The starting design is a 126-residue nanobody that sits against the strands and loops of its target, a Com family DNA-binding transcriptional regulator, using all three CDRs and part of its framework. All structures and effects on binding described here come from computation rather than measurement.

Target sequence: MQPIIINYKVRGIDIICRHCGNFESPTSAFLARFRLEGTGEHSAVLRCLSCQTSACIKRSALDTLTHARAG

Starting nanobody: QVQLVESGGGLVQAGDSLRLSCAASGRTSSDDRDGWFRQALGKEREFVAVISYSGSITYYTDSVKGRFTISRDNAKNTVYLQMNSLKPEDTAVYYCARHVLTYDRVTGRPRVNMYWGQGTQVTVSS

This is the structural model for those sequences.
């Protein structure tokens, strides 16, 4: 059973930790309640900042998020 | 600081309804995320339902969808769990929890602190 669920929306995603109930509905790549820690070609690792549970997710799940421009 | 106190548990028969309340003390923020969890004897605690501050975003574990409804009354700083069509497998201690987002003053990095209530027993007999 996947401990972190991704729900897709028209704009952005919902990220839910099934272990502790922490969740975030980001529209940009800057996450406040989760940390993106590792990426492979097709996968990434998310860590829940509330309970520290980590999960491997599909990297494509993050494709709809926008990135702030770095100066 | 946040303190959470659950109430509304009890002994009921299968098919009955119960409404749990979680009264919070302390400040409330639009960043607050609240939820209900349960722990049956001999099992790990499991997520039941979560709600955003506005109430517009909710999520439920599959086994309770359509039967349980999470809601909140921000004027009373209280979160509710309406439990309908109760089954013996819903028997557990129910806990409320609040996830509080803060930022480290020095590093600026986000932190999420979790606060738990003491729990309220729900027992569903056949």
């Amino acid at each position: 059973m996947q401990p972190i669920i991704i729900n897709y929306k028209v704009r952005g995603i919902d990220i839910i930790c099934r272990h502790c109930g922490n969740f975030e509905s980001p529209t940009s790549a800057f996450l406040a309640r989760f940390r993106l820690e590792g990426t492979g070609e097709h996968s990434a690792v998310l860590r829940c900042l509330s309970c520290q549970t980590s999960a491997c997710i599909k990297r494509s799940a993050l494709d709809t998020l926008t990135h702030a421009r770095a100066g | 600081q946040v303190q959470l106190v659950e109430s509304g548990g009890g002994l009921v028969q299968a098919g009955d309804s119960l409404r749990l309340s979680c009264a919070a003390s302390g400040r409330t923020s639009s960043d607050d995320r609240d939820g209900w969890f349960r722990q049956a004897l001999g099992k790990e605690r499991e997520f039941v339902a979560v709600i955003s501050y506005s109430g517009s975003i909710t999520y439920y574990t599959d086994s309770v969808k359509g039967r349980f409804t999470i809601s909140r009354d921000n004027a009373k700083n209280t979160v509710y769990l309406q439990m309908n069509s109760l089954k013996p497998e819903d028997t557990a201690v129910y806990y409320c929890a609040r996830h509080v987002l803060t930022y480290d003053r020095v590093t600026g990095r986000p932190r999420v602190n979790m606060y738990w209530g003491q729990g309220t027993q729900v027992t569903v007999s056949s």

Residues are numbered sequentially along each chain, not by an antibody scheme. The binder's CDR2 gathers around target Phe23, while its framework residues Phe37 and Phe47 cover the stretch from target Arg18 to Gly21. CDR3 hydrogen bonds to the target backbone through His99 and extends over target Ala32, Arg33, Leu49 and Ser50. CDR1 also meets target Arg33, and happens to place an Arg33 of its own beside it. Each mutant is built on, and compared with, the best design so far, called the incumbent.

The first mutant changes isoleucine 51 to arginine in CDR2, where the isoleucine only grazes target Phe23. The edit is predicted to be neutral. Arginine is just as peripheral, which probably explains why so large a chemical change matters so little. The starting design remains the incumbent.

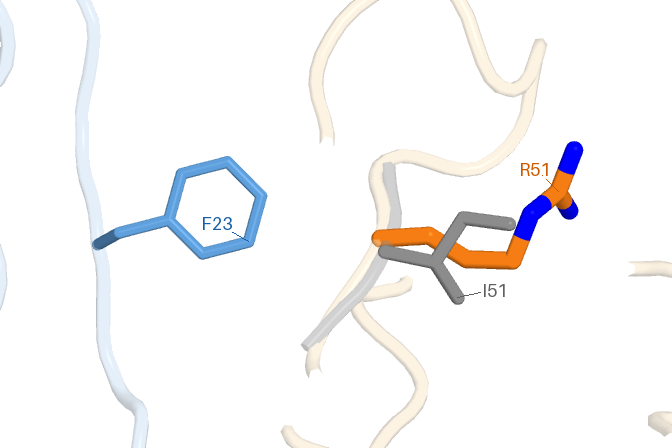
Isoleucine 51 to arginine near target Phe23, with the old side chain in gray, the new one in orange and the target in blue. Only one of the repeated predictions is pictured each time, with dashes for its possible hydrogen bonds; only those that persist from model to model count as bonds in the text.

Changing binder arginine 33 to glycine removes a CDR1 side chain that lies against target Phe23 and the like-charged target Arg33. Predicted binding is about the same, and the edit is not kept. Glycine hardly reaches either residue, and binder His99 loses its hydrogen bond to target Ser50. Relief of charge repulsion may offset the lost contacts.

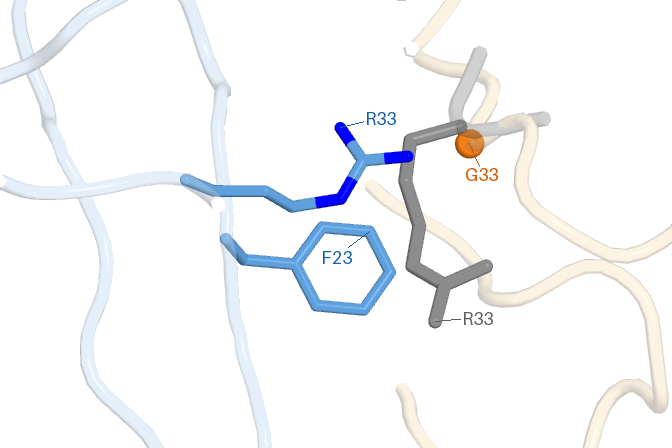
Binder arginine 33 to glycine, with target Phe23 and Arg33.

In CDR2, tyrosine 59 to arginine replaces a ring that rests on target Asn7 and Ile16. This is expected to hurt, so tyrosine stays. The arginine keeps the Ile16 contact and forms a salt bridge with target Asp14, but leaves Asn7. Charged groups must shed water to pair, and the bridge may not repay the loss of a flat ring against the strands.

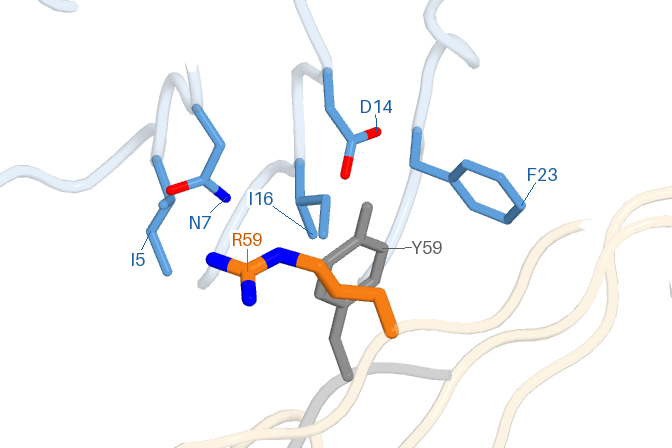
Tyrosine 59 to arginine, with target residues including Asn7, Asp14 and Ile16.

The next mutant changes valine 50 to isoleucine, at a CDR2 position touching target Gly21 and Phe23. It is predicted to improve binding and becomes the incumbent. Isoleucine holds both contacts and also reaches target Ile16, suggesting that its extra carbon fills spare room in a hydrophobic patch.

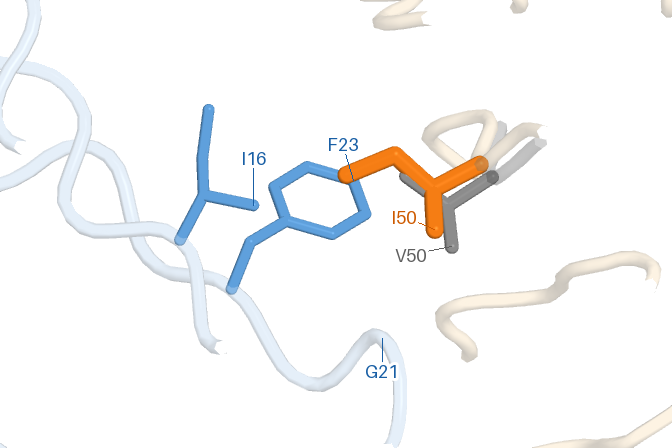
Valine 50 to isoleucine among target Ile16, Gly21 and Phe23.

In CDR3, leucine 101 to isoleucine moves the branch point of a side chain lying on target Ala32 and Arg33. No real change in binding is predicted, and leucine is retained. Isoleucine meets the same residues, so the site appears to accept either shape at this size.

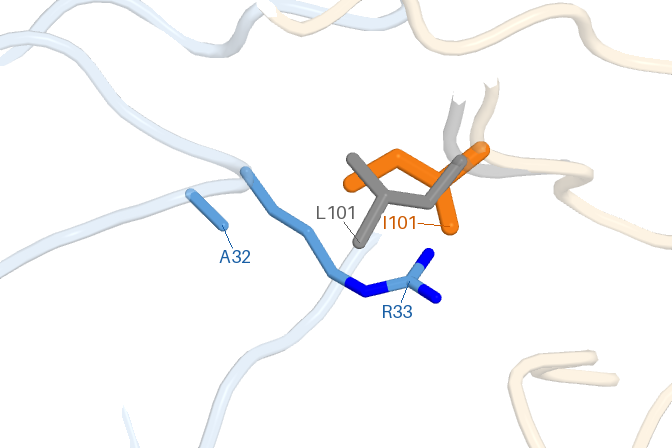
Leucine 101 to isoleucine beside target Ala32 and Arg33.

Farther along CDR3, valine 112 to proline alters a residue that contacts target Arg33, Leu49 and Ser50. The mutant is predicted to be neutral and is set aside. Proline preserves those contacts, perhaps because it is similarly compact. Binder Pro110 gains a contact with target Phe30, to no evident advantage.

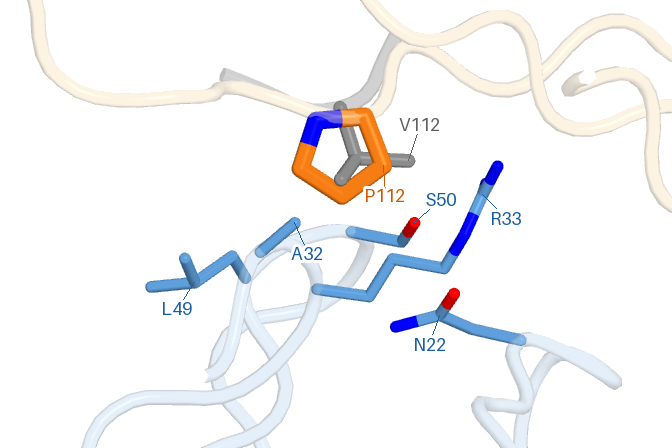
Valine 112 to proline, with target residues including Arg33, Leu49 and Ser50.

Proline 110 to leucine changes the CDR3 residue that leans on target Ala32. The edit is predicted to be deleterious and is dropped, although leucine touches target Phe30 as well as Ala32. Proline restricts the backbone, and its hold on the loop's shape may be worth more than the added contact.

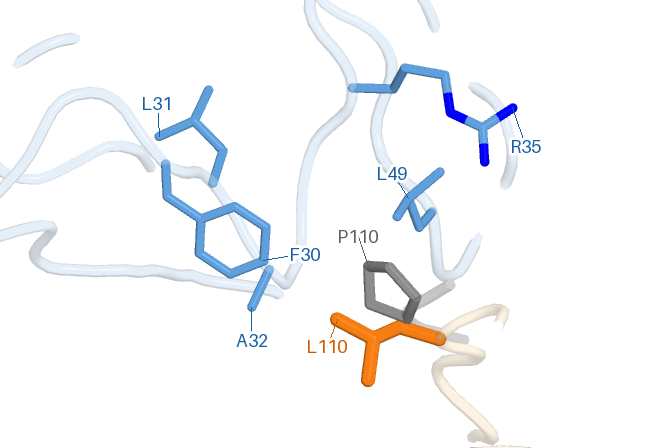
Proline 110 to leucine, with target Phe30, Ala32 and their neighbors.

Another mutant changes leucine 101 to tyrosine, again over target Ala32 and Arg33. It is expected to hurt badly, and the incumbent stands. Tyrosine has the same partners, so the contacts alone do not explain the loss. Since isoleucine is tolerated, the larger ring or its hydroxyl may fit poorly.

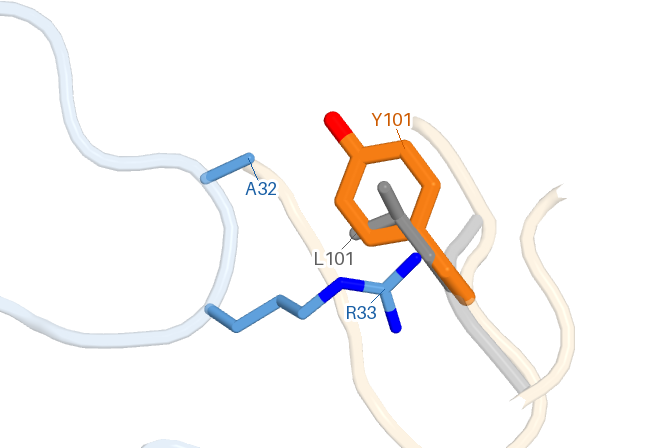
Leucine 101 to tyrosine beside target Ala32 and Arg33.

Binder arginine 33 to histidine shortens a side chain that, in the incumbent, touches target Phe23 and lies near target Arg33. This edit is predicted to impair binding and is discarded. Histidine contacts both residues and hydrogen bonds to the Phe23 backbone. Elsewhere, however, binder Phe47 loses target Arg18, binder Ile50 loses target Ile16, and binder His99 loses its bond to target Ser50. The local gain seems to come with a shift that loosens the wider interface.

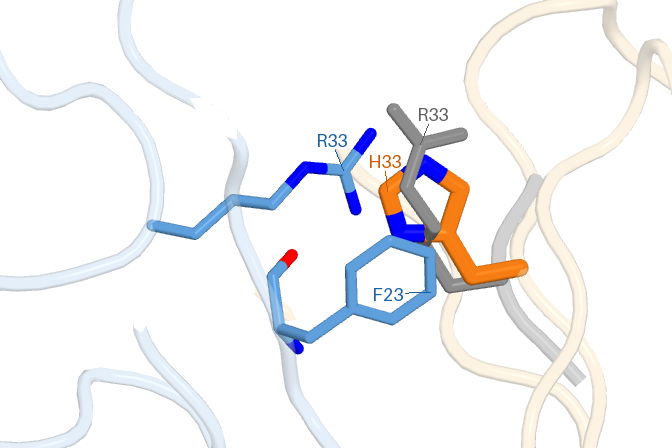
Binder arginine 33 to histidine, with target Phe23 and Arg33.

Valine 112 to isoleucine adds a carbon where CDR3 meets target Arg33, Leu49 and Ser50. Predicted binding suffers, so valine stays. Isoleucine keeps these partners, but binder Leu101 loses contact with target Ala32. A site that accepts valine and proline may be full already, with extra bulk displacing another part of the loop.

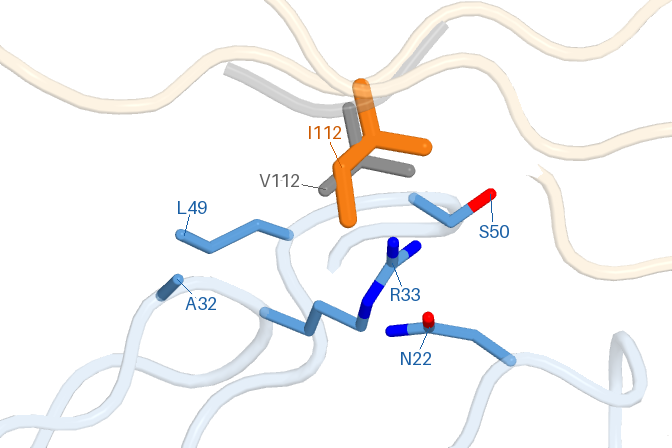
Valine 112 to isoleucine, with target residues including Ala32, Arg33, Leu49 and Ser50.

In CDR2, serine 52 to phenylalanine puts a ring in place of a small residue adjoining target Phe23. The edit is predicted to be strongly deleterious and is rejected. The mutant cannot be placed reliably on the target, so its contacts are unknown. One possibility is that there is no room for the ring beside Phe23.

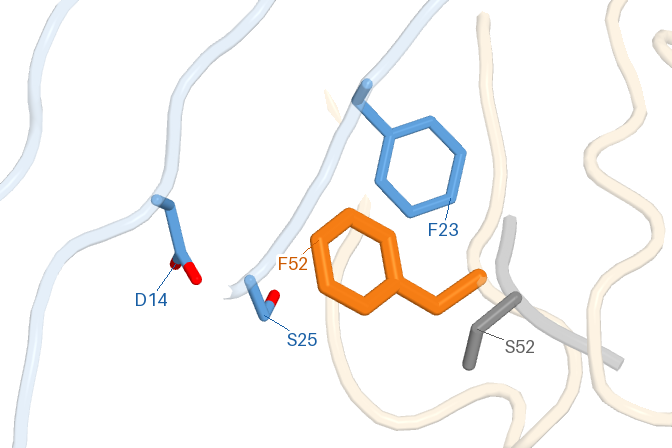
Serine 52 to phenylalanine, with target Asp14, Phe23 and Ser25.

Histidine 99 to asparagine changes a CDR3 residue that lies along target Cys20, Gly21 and Asn22, hydrogen bonding to the backbone of Cys20 and Asn22 and to target Ser50. The change is expected to hurt, and histidine is kept. Asparagine still touches Asn22 and bonds to Ser50, but the backbone bonds are gone. It is probably too short to span the site as the imidazole ring does.

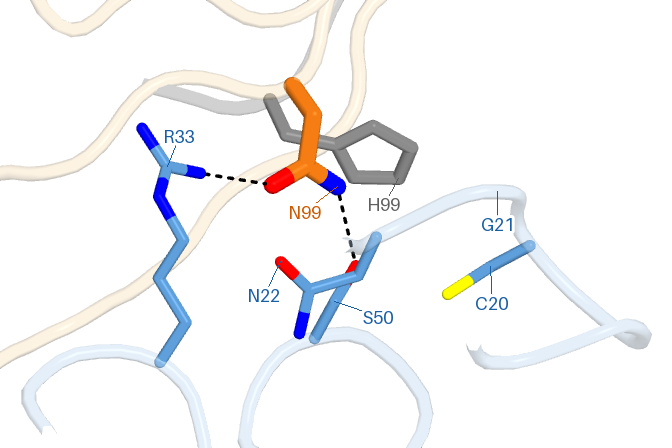
Histidine 99 to asparagine, with target residues including Cys20, Gly21, Asn22 and Ser50.

Isoleucine 50 to phenylalanine further enlarges the side chain facing target Ile16, Gly21 and Phe23. It is predicted to impair binding severely, and isoleucine remains. The ring meets the same residues and gains no new partner. Taken together, valine, isoleucine and phenylalanine suggest a space of limited size that isoleucine fills and a rigid ring overfills.

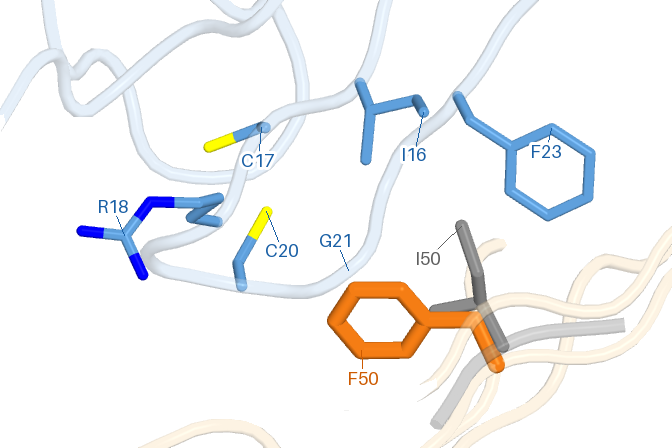
Isoleucine 50 to phenylalanine, with target Ile16, Gly21, Phe23 and nearby residues.

In CDR1, aspartate 31 to lysine reverses the charge of a residue that makes a backbone hydrogen bond to target Arg33. The edit is predicted to be beneficial, and this mutant, which also carries Ile50, becomes the incumbent. Lysine makes the same bond and no new contact. The contacts therefore leave the gain unexplained, and simple charge pairing with the target arginine would suggest the opposite result.

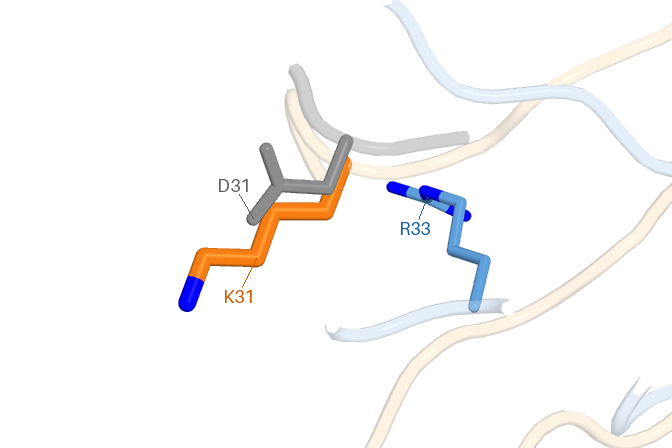
Aspartate 31 to lysine near target Arg33.

Aspartate 34 to tyrosine replaces another acidic CDR1 residue, one with only a glancing contact to target Phe23. This is expected to hurt greatly and is not carried forward. Tyrosine is equally marginal to the interface, so the cause may lie within the nanobody, perhaps in how the aspartate supports CDR1.

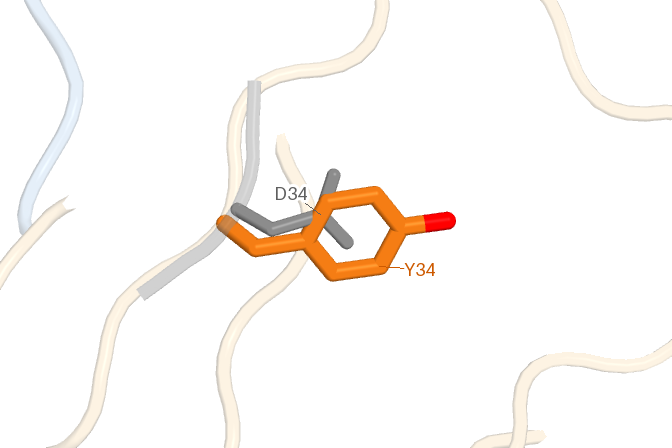
Aspartate 34 to tyrosine, with no target residue close enough to be drawn.

Binder arginine 33 to lysine keeps the positive charge on a side chain that contacts target Phe23 and Arg33. The mutant is predicted to be highly deleterious, leaving the incumbent in place. Lysine has the same partners and still lies near a like charge, while binder Phe37 loses a contact that the incumbent makes with target His19. Lysine may retain the repulsion without the packing of arginine's flat guanidinium group, whereas glycine gives up both.

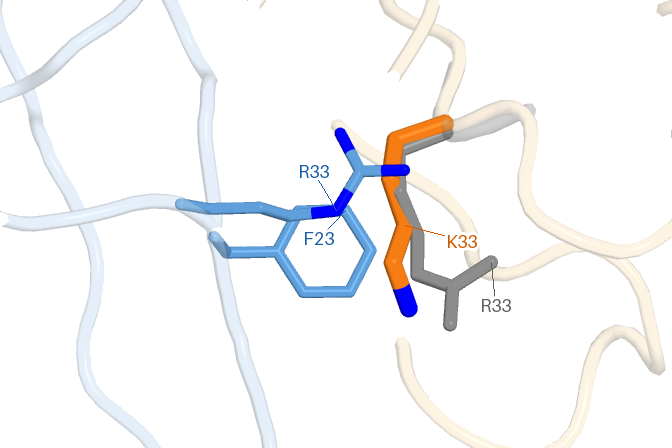
Binder arginine 33 to lysine, with target Phe23 and Arg33.

Methionine 114 to leucine alters a CDR3 residue that rests against target Cys20. The edit is expected to help, and it joins Ile50 and Lys31 in a new incumbent. Leucine only brushes target Cys20, Ser50 and Cys51, so closer packing at this position does not account for the gain. A shorter, less flexible side chain may let its neighbors settle better.

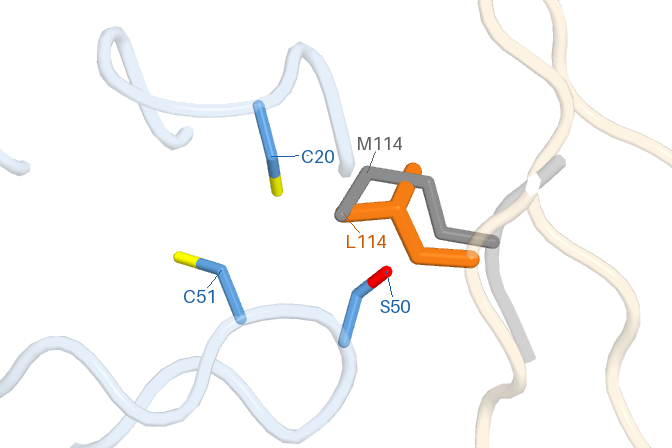
Methionine 114 to leucine near target Cys20, Ser50 and Cys51.

On this background, tyrosine 59 to arginine is tried again, with the tyrosine still lying on target Asn7 and Ile16. Once more it is predicted to impair binding and is not adopted. Arginine again keeps Ile16 and trades Asn7 for a salt bridge to target Asp14. The repeat suggests that the preference for tyrosine is local and does not depend on the intervening edits.

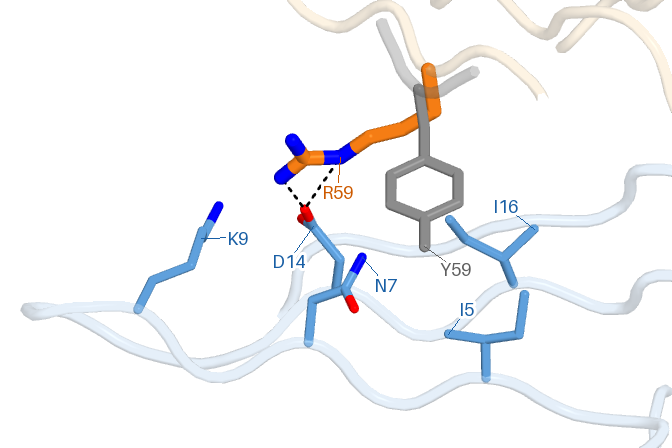
Tyrosine 59 to arginine, with target Ile5, Asn7, Lys9, Asp14 and Ile16.

The best design thus combines valine 50 to isoleucine, aspartate 31 to lysine and methionine 114 to leucine. It is predicted to bind far better than the starting design, and its interface is modelled with confidence.

Final nanobody: QVQLVESGGGLVQAGDSLRLSCAASGRTSSKDRDGWFRQALGKEREFVAIISYSGSITYYTDSVKGRFTISRDNAKNTVYLQMNSLKPEDTAVYYCARHVLTYDRVTGRPRVNLYWGQGTQVTVSS

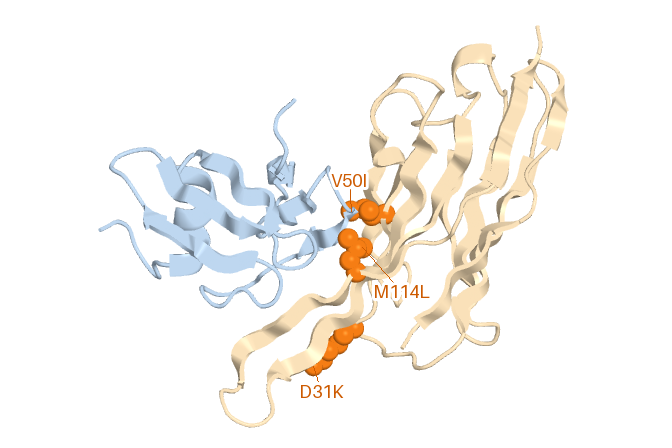
The final complex, with the target in pale blue, the binder in pale orange and the side chains that differ from the start as orange spheres.

Against this target, the predictions favor a closely fitted, largely hydrophobic surface over target Ile16, Gly21 and Phe23. On the binder, that means a medium-sized isoleucine at 50, a small residue such as serine at 52 and tyrosine at 59, with Ile57 also covering target Phe23. Binder His99 supplies the hydrogen bonds to the adjoining target backbone. The framework aromatics Phe37, Phe47 and Trp116 line the target from Arg18 to Gly21 in the final model, although no mutant tests them.

In CDR3, the predictions favor leucine or isoleucine at 101, proline at 110, a compact valine or proline at 112 and leucine at 114. In CDR1, they favor lysine at 31 and aspartate at 34, and accept arginine or glycine at 33 but penalize histidine and lysine there. They weigh most broadly against large aromatic rings at binder positions 34, 50, 52 and 101, and they also discourage trading established packing for a new salt bridge or hydrogen bond.